# Minibinder design against a Bacillota DUF4364 domain-containing protein

Target sequence: MTGNDYELSLNKLMILFLIEKAGLPLSNTQLSDFLLVSDYTDYFSLQTYIGQMMDARLLKSSKISSHTIYDITDAGCETLEYFKNHIPESIKDDMIIYLKNNKYDIKSKFDVVADYIPEKNGDFYVNCIAKEDNKNLIEINLRVTEKEEALKICDAWESKSHEIYKQLLYSLLQ

Starting binder: PSKKEREQIAEARVAAKGVVGLLPPEQWEVENVVKLAKELIPNFDVDDLREIAREAIAEQRARQ

All structures and effects on binding described here came from computation rather than experiment.

## 1. E11W + R63E

E11W + R63E underperformed the starting design in silico, and no reliable binding pose emerged. The binder's E11, in helix 1, had only grazed target Y82. R63, in helix 3, had rested against target D55 and R57. Glutamate might relieve repulsion from R57 but would put a negative charge beside D55; neither change was tested alone.

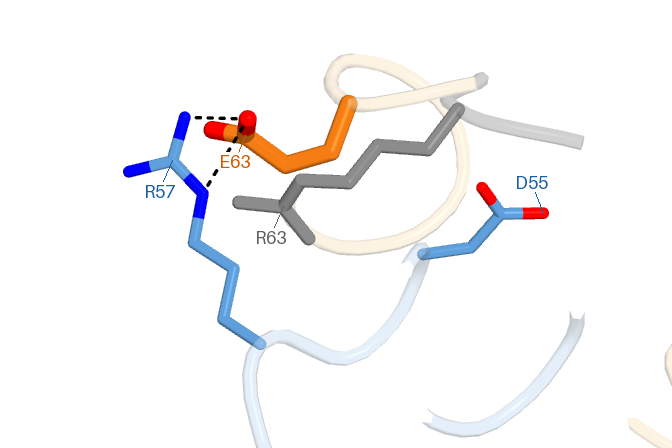
R63E near target D55 and R57, with the old side chain gray, the new one orange and target residues blue. Throughout, dashed lines are the polar contacts of just the one model drawn; the text follows the consensus of the predictions, so the two can differ.

## 2. L22Q + L23M

L22Q + L23M was predicted to impair binding, leaving the pose uncertain. In helix 1, L22 had nestled among target L8, K12, L13, T79 and F83, with a backbone hydrogen bond to S9. The backbone of loop residue L23 had bonded to target K12. Polar glutamine probably suited L22's largely hydrophobic pocket poorly, though methionine may have contributed.

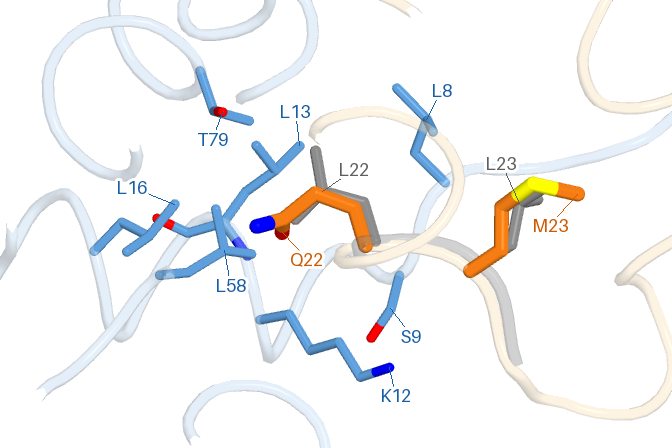
L22Q + L23M overlaid on the earlier pose, near target L8, S9, K12 and L13.

## 3. L22F + N32R

The design with L22F + N32R was predicted to bind more weakly and could not be placed with confidence. Phenylalanine kept position 22 hydrophobic but may have been too bulky for the pocket. Arginine also added length and charge in helix 2, where N32 had lain against target Y6.

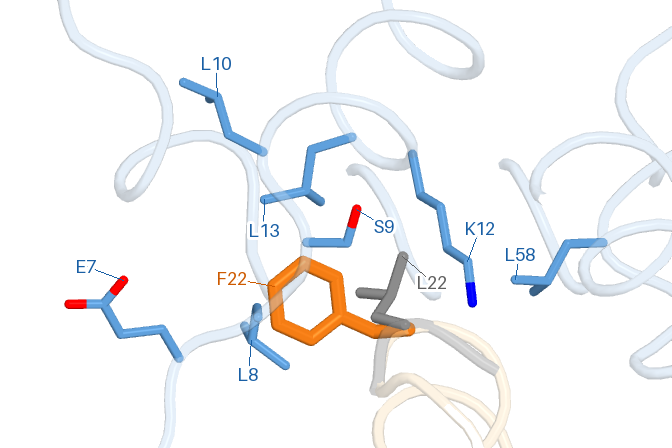
L22F overlaid on the earlier pose, near target L8, K12, L13 and L58.

## 4. Q27L

Q27L underperformed in silico, with no dependable pose. Q27, in the loop after helix 1, had leaned on target Y6. Leucine can normally pack against tyrosine, so that contact did not explain the result.

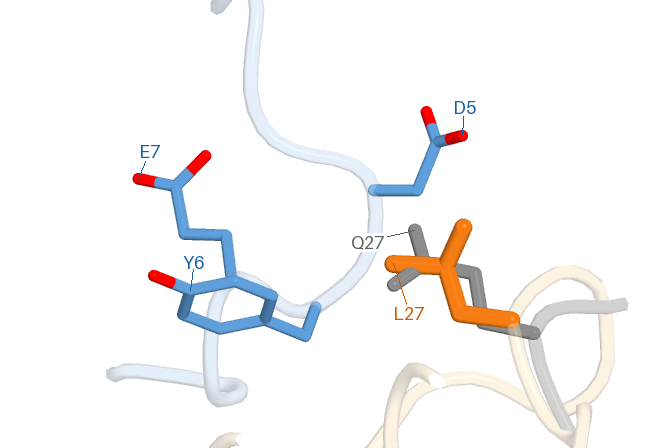
Q27L beside target D5, Y6 and E7.

## 5. L22V

L22V was predicted to weaken binding and left the binder's placement unresolved. Valine is shorter than leucine and branches nearer the backbone, so it probably could not fill the pocket around target L8, L13 and F83. Hydrophobicity alone appeared insufficient here.

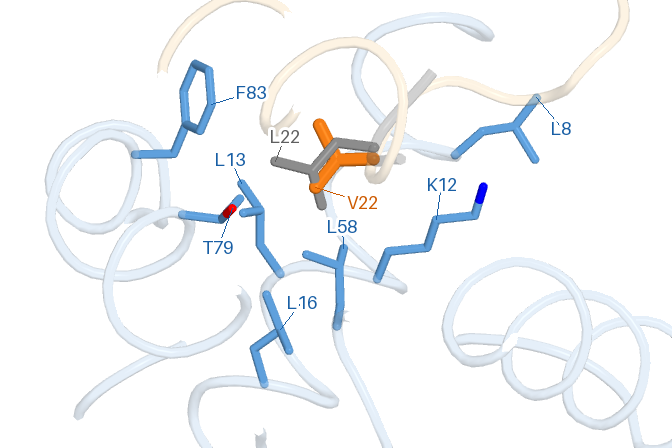
L22V among target L8, K12, L13, T79 and F83.

## 6. L40V

L40V outperformed the starting design in silico by a wide margin and became the best design so far. Like leucine, valine at this helix 2 position packed against target Y82 and F83. Contacts appeared elsewhere: binder A15 met target Y82, L23 met target L8, and E39 formed a hydrogen bond to target H86. The smaller side chain may have let the binder settle closer to the aromatic pair.

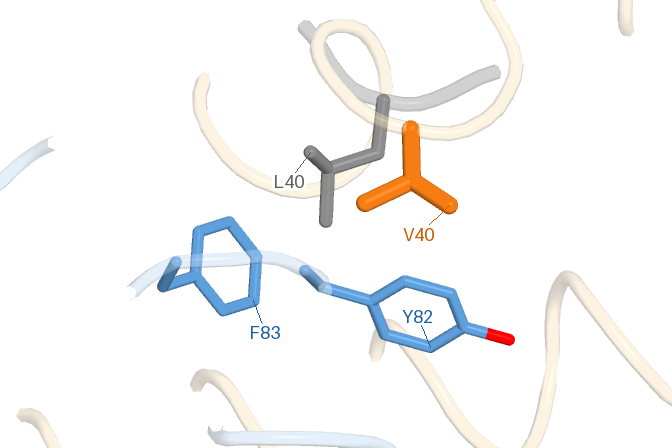
L40V against target Y82 and F83.

## 7. G18H + Q27L

G18H + Q27L was predicted to impair binding severely relative to the L40V design, and no credible pose remained. G18, in helix 1, had lightly brushed target L58 and T79, perhaps leaving no room for a ring. Leucine also could not offer a side-chain hydrogen bond where Q27 now bonded to the backbone of target E7.

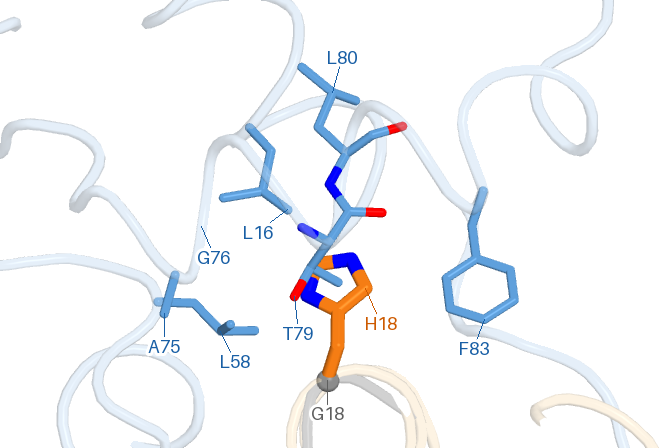
G18H overlaid on the earlier pose, near target L16, L58, T79 and F83.

## 8. G18F + G21E

With G18F + G21E, the binder was predicted to bind far more weakly. It adopted a different pose, with F18 against target L8, L10 and H86. G21's backbone had bonded to target K12, whereas E21 only skimmed target L8, S9 and N11. The original arrangement may have lacked space for large side chains at one or both helix 1 glycines.

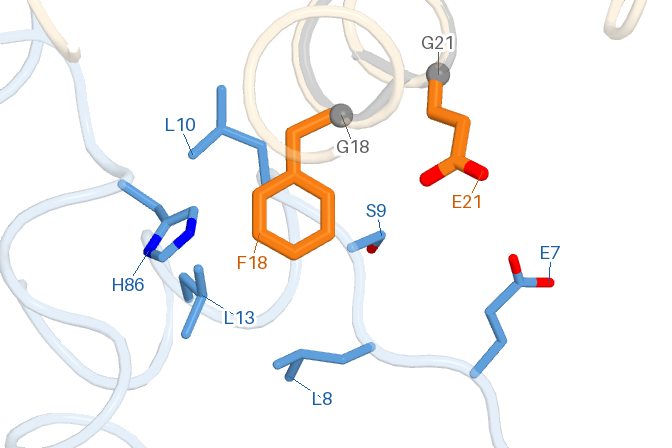
G18F + G21E with the old binder overlaid on the new pose, near target L8, S9, L10 and H86.

## 9. A15M + L22E

A15M + L22E greatly underperformed in silico and gave no trustworthy pose. A15, in helix 1, had sat against target Y82, where methionine may have been too long. Glutamate would bring a charge into L22's pocket, probably a costly burial despite the nearby target K12.

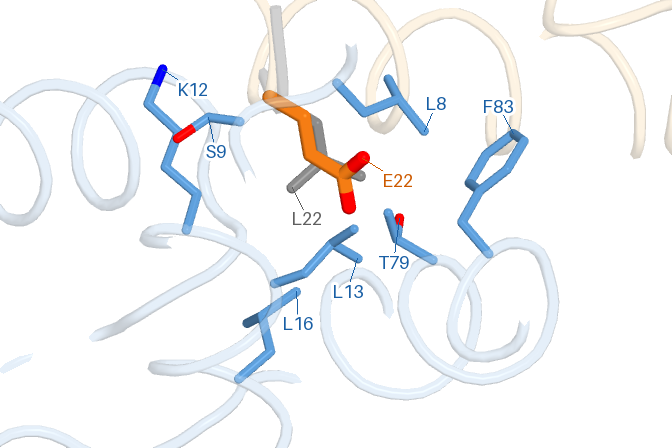
L22E overlaid on the earlier pose, among target L8, K12, L13 and F83.

## 10. L22Y + E39I

A large loss of binding was predicted for L22Y + E39I, whose pose was uncertain. Tyrosine brought a bulky ring and a hydroxyl to L22's pocket, while isoleucine could not make the hydrogen bond from helix 2 residue E39 to target H86. Either could have accounted for the loss.

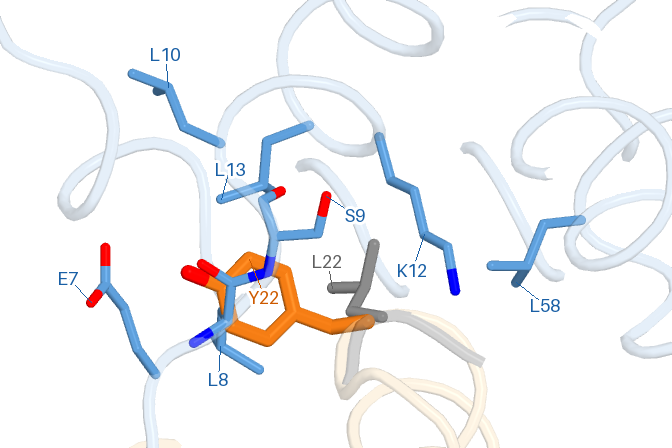
L22Y overlaid on the earlier pose, near target L8, K12, L13 and L58.

## 11. E39L

E39L alone was predicted to impair binding sharply, with no reliable placement on the target. Leucine lacks the carboxylate that had paired with target H86, suggesting that this polar contact helped hold helix 2 in position.

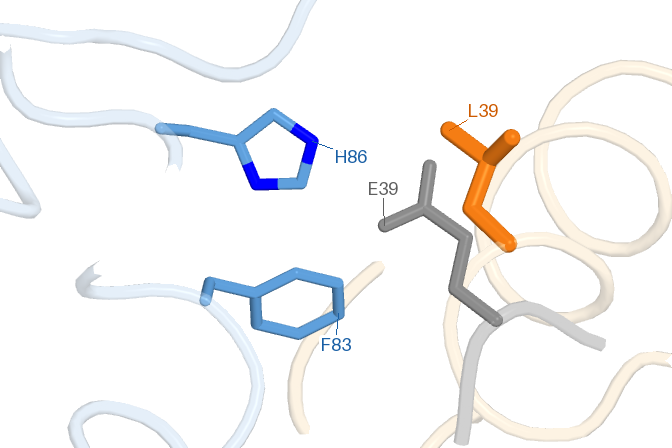
E39L near target F83 and H86.

## 12. Q27A + E29D

Q27A + E29D performed about as well in silico as the best design so far and was not kept. A27 still touched target Y6 but lost the hydrogen bond to the backbone of E7, which therefore seemed dispensable. Neither glutamate nor aspartate at loop position 29 made a consistent target contact.

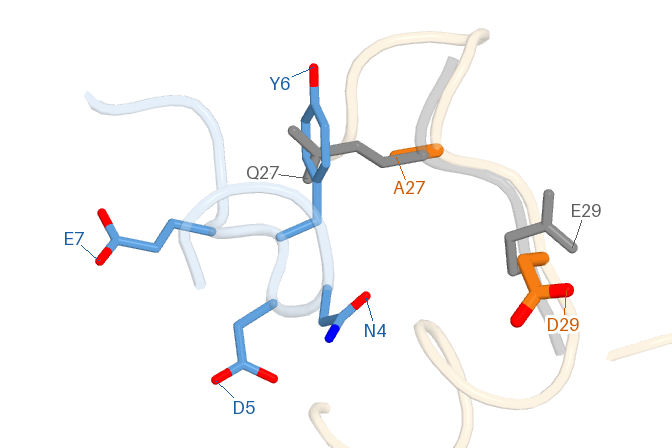
Q27A + E29D near target N4, D5, Y6 and E7.

## 13. A15T + Q27M

The A15T + Q27M design was predicted to bind much more weakly. Neither new residue held a stable contact, so packing from position 15 to target Y82 and from 27 to Y6 disappeared, along with the bond to E7. Binder V14 also left target E78. Helix 3 gained contacts, from Q60 to the backbone of target Q52 and from R63 to D55, but these apparently did not compensate.

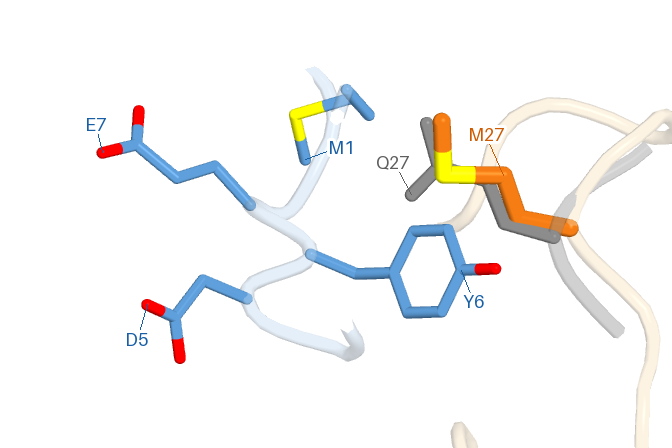
Q27M near target M1, D5, Y6 and E7.

## 14. N32T + L36F

N32T + L36F was predicted to improve binding, and both helix 2 changes joined L40V in the best design so far. T32 kept asparagine's contact with target Y6. L36 had touched target Y6 and L8, and F36 additionally reached E7 and H86, although L22 lost contact with target L58. The broader ring plausibly covered more surface, but its effect was not separated from threonine's.

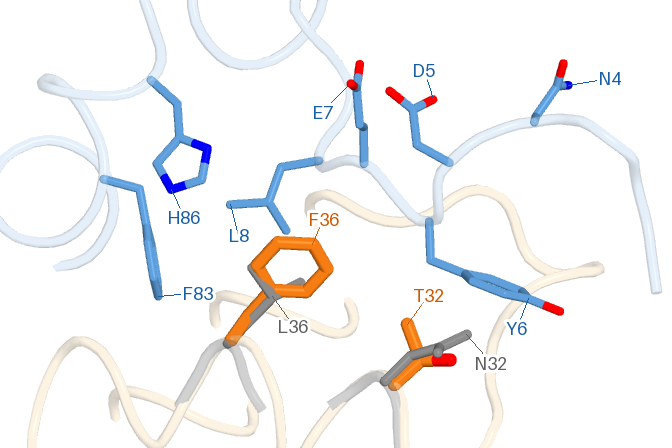
N32T + L36F near target Y6, E7, L8, F83 and H86.

## 15. V19A + P24L

V19A + P24L outperformed the best design so far in silico, and both changes were carried forward. In helix 1, A19 preserved valine's contact with target F83 using less bulk. In the following loop, P24 had hardly reached target K12, whereas L24 packed against target Y49. The gain may have come from this new hydrophobic contact, a closer fit at 19, or both.

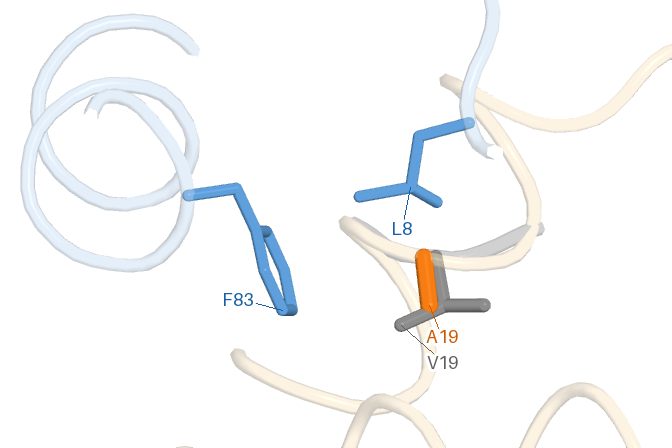
V19A beside target L8 and F83.

## 16. E39I

E39I fell far short of the updated best design so far in silico. Isoleucine only grazed target H86, where glutamate had made a hydrogen bond, and binder Q60 lost its bond to the backbone of target D55. As with E39L, a hydrophobic side chain seemed a poor substitute for histidine's polar partner.

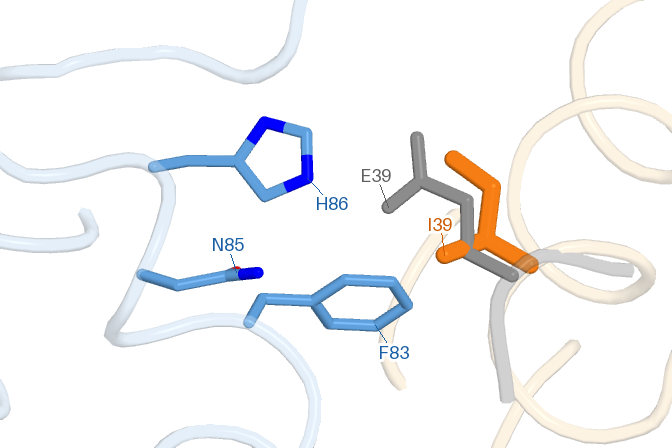
E39I near target F83, N85 and H86.

## 17. E29L

Much weaker binding was predicted for E29L, and its pose was unresolved. By this stage, loop residue E29 packed against target Y6. That contact did not account for so large a loss, although a hydrophobic side chain may have been unfavorable on a loop that was probably exposed.

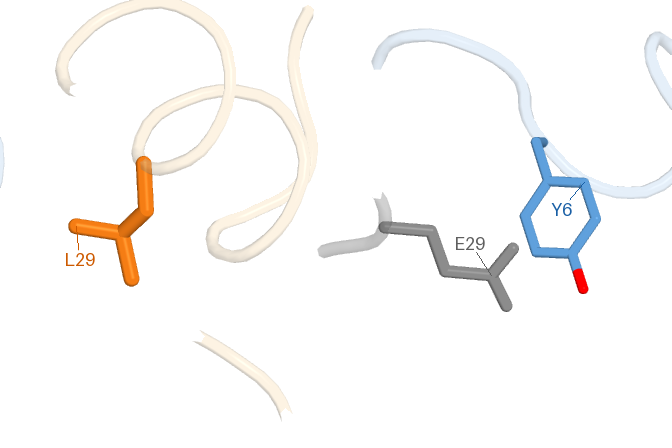
E29L overlaid on the earlier pose, beside target Y6.

## 18. A19S + L22Q

A19S + L22Q underperformed heavily in silico, without a convincing pose. Both changes put polar groups into hydrophobic contacts: A19 had touched target F83, and L22 had filled the adjoining pocket by L8 and L13. Burying those groups without partners was a likely cost.

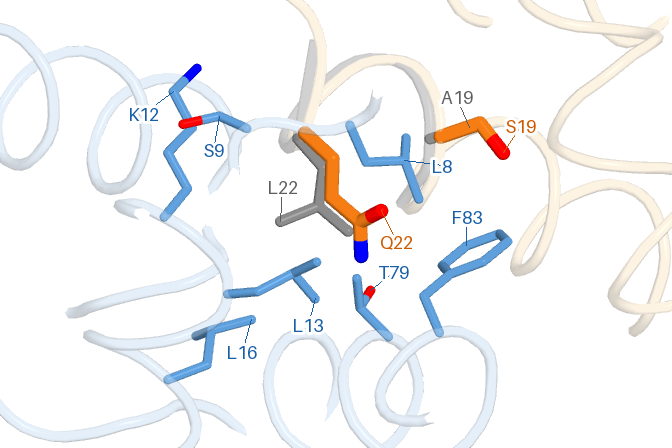
A19S + L22Q overlaid on the earlier pose, near target L8, K12, L13 and F83.

## 19. V14T + F36M

V14T + F36M was predicted to impair binding. T14, in helix 1, kept valine's contacts with target E78 and Y82. M36 retained target L8 and F83 and gained Y6, but lost phenylalanine's reach to E7 and H86. Binder K35 and E39 picked up contacts with Y6 as Q27 and E29 lost theirs, and L23 left target L8. Removing the ring may have driven this rearrangement, though threonine could have contributed.

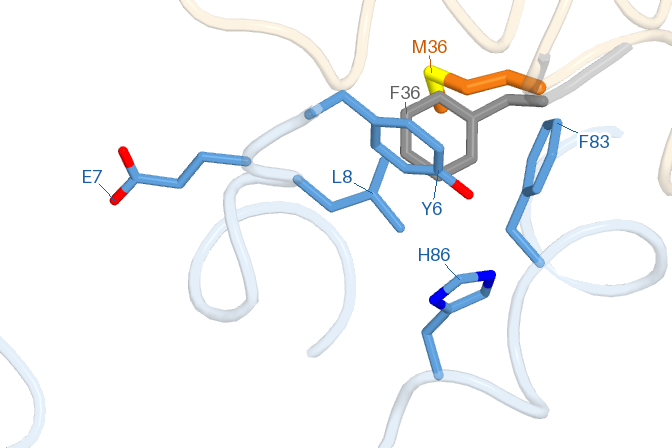
F36M among target Y6, E7, L8, F83 and H86.

## The final design and what the target wants

The overall best was design 15, carrying V19A + P24L + N32T + L36F + L40V. It was predicted to bind far more tightly than the starting design, with a confidently modelled interface.

Final binder: PSKKEREQIAEARVAAKGAVGLLLPEQWEVETVVKFAKEVIPNFDVDDLREIAREAIAEQRARQ

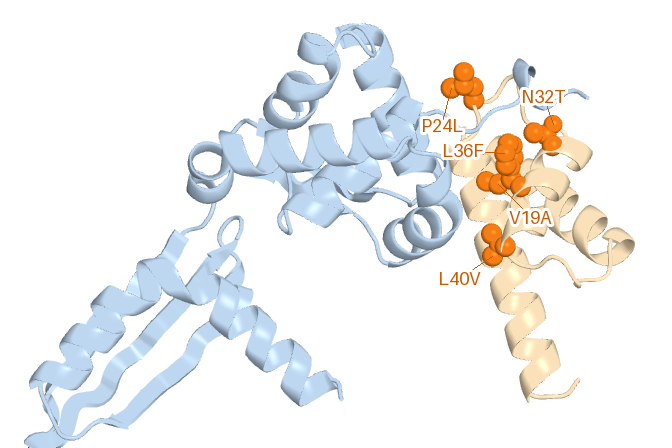
The final complex, with the target pale blue, the binder pale orange and side chains that differ from the start as orange spheres.

The predictions favored leucine at binder position 22, in the pocket formed by target L8, K12, L13, T79 and F83, with backbone hydrogen bonds from positions 21–23 to S9 and K12. They also favored glutamate at 39 for target H86 and compact valine at 40 against Y82 and F83. Alanine at 19 by target F83, leucine at 24 on Y49, threonine at 32 on Y6 and phenylalanine at 36 between L8 and H86 were favored too, though only as parts of paired changes.

The predictions argued against smaller, aromatic, polar or charged replacements for L22, though only valine was tested alone. They also disfavored hydrophobic replacements for E39 and leucine at 27 or 29. Evidence from paired changes further favored keeping A15, G18 and G21 small where helix 1 met the target.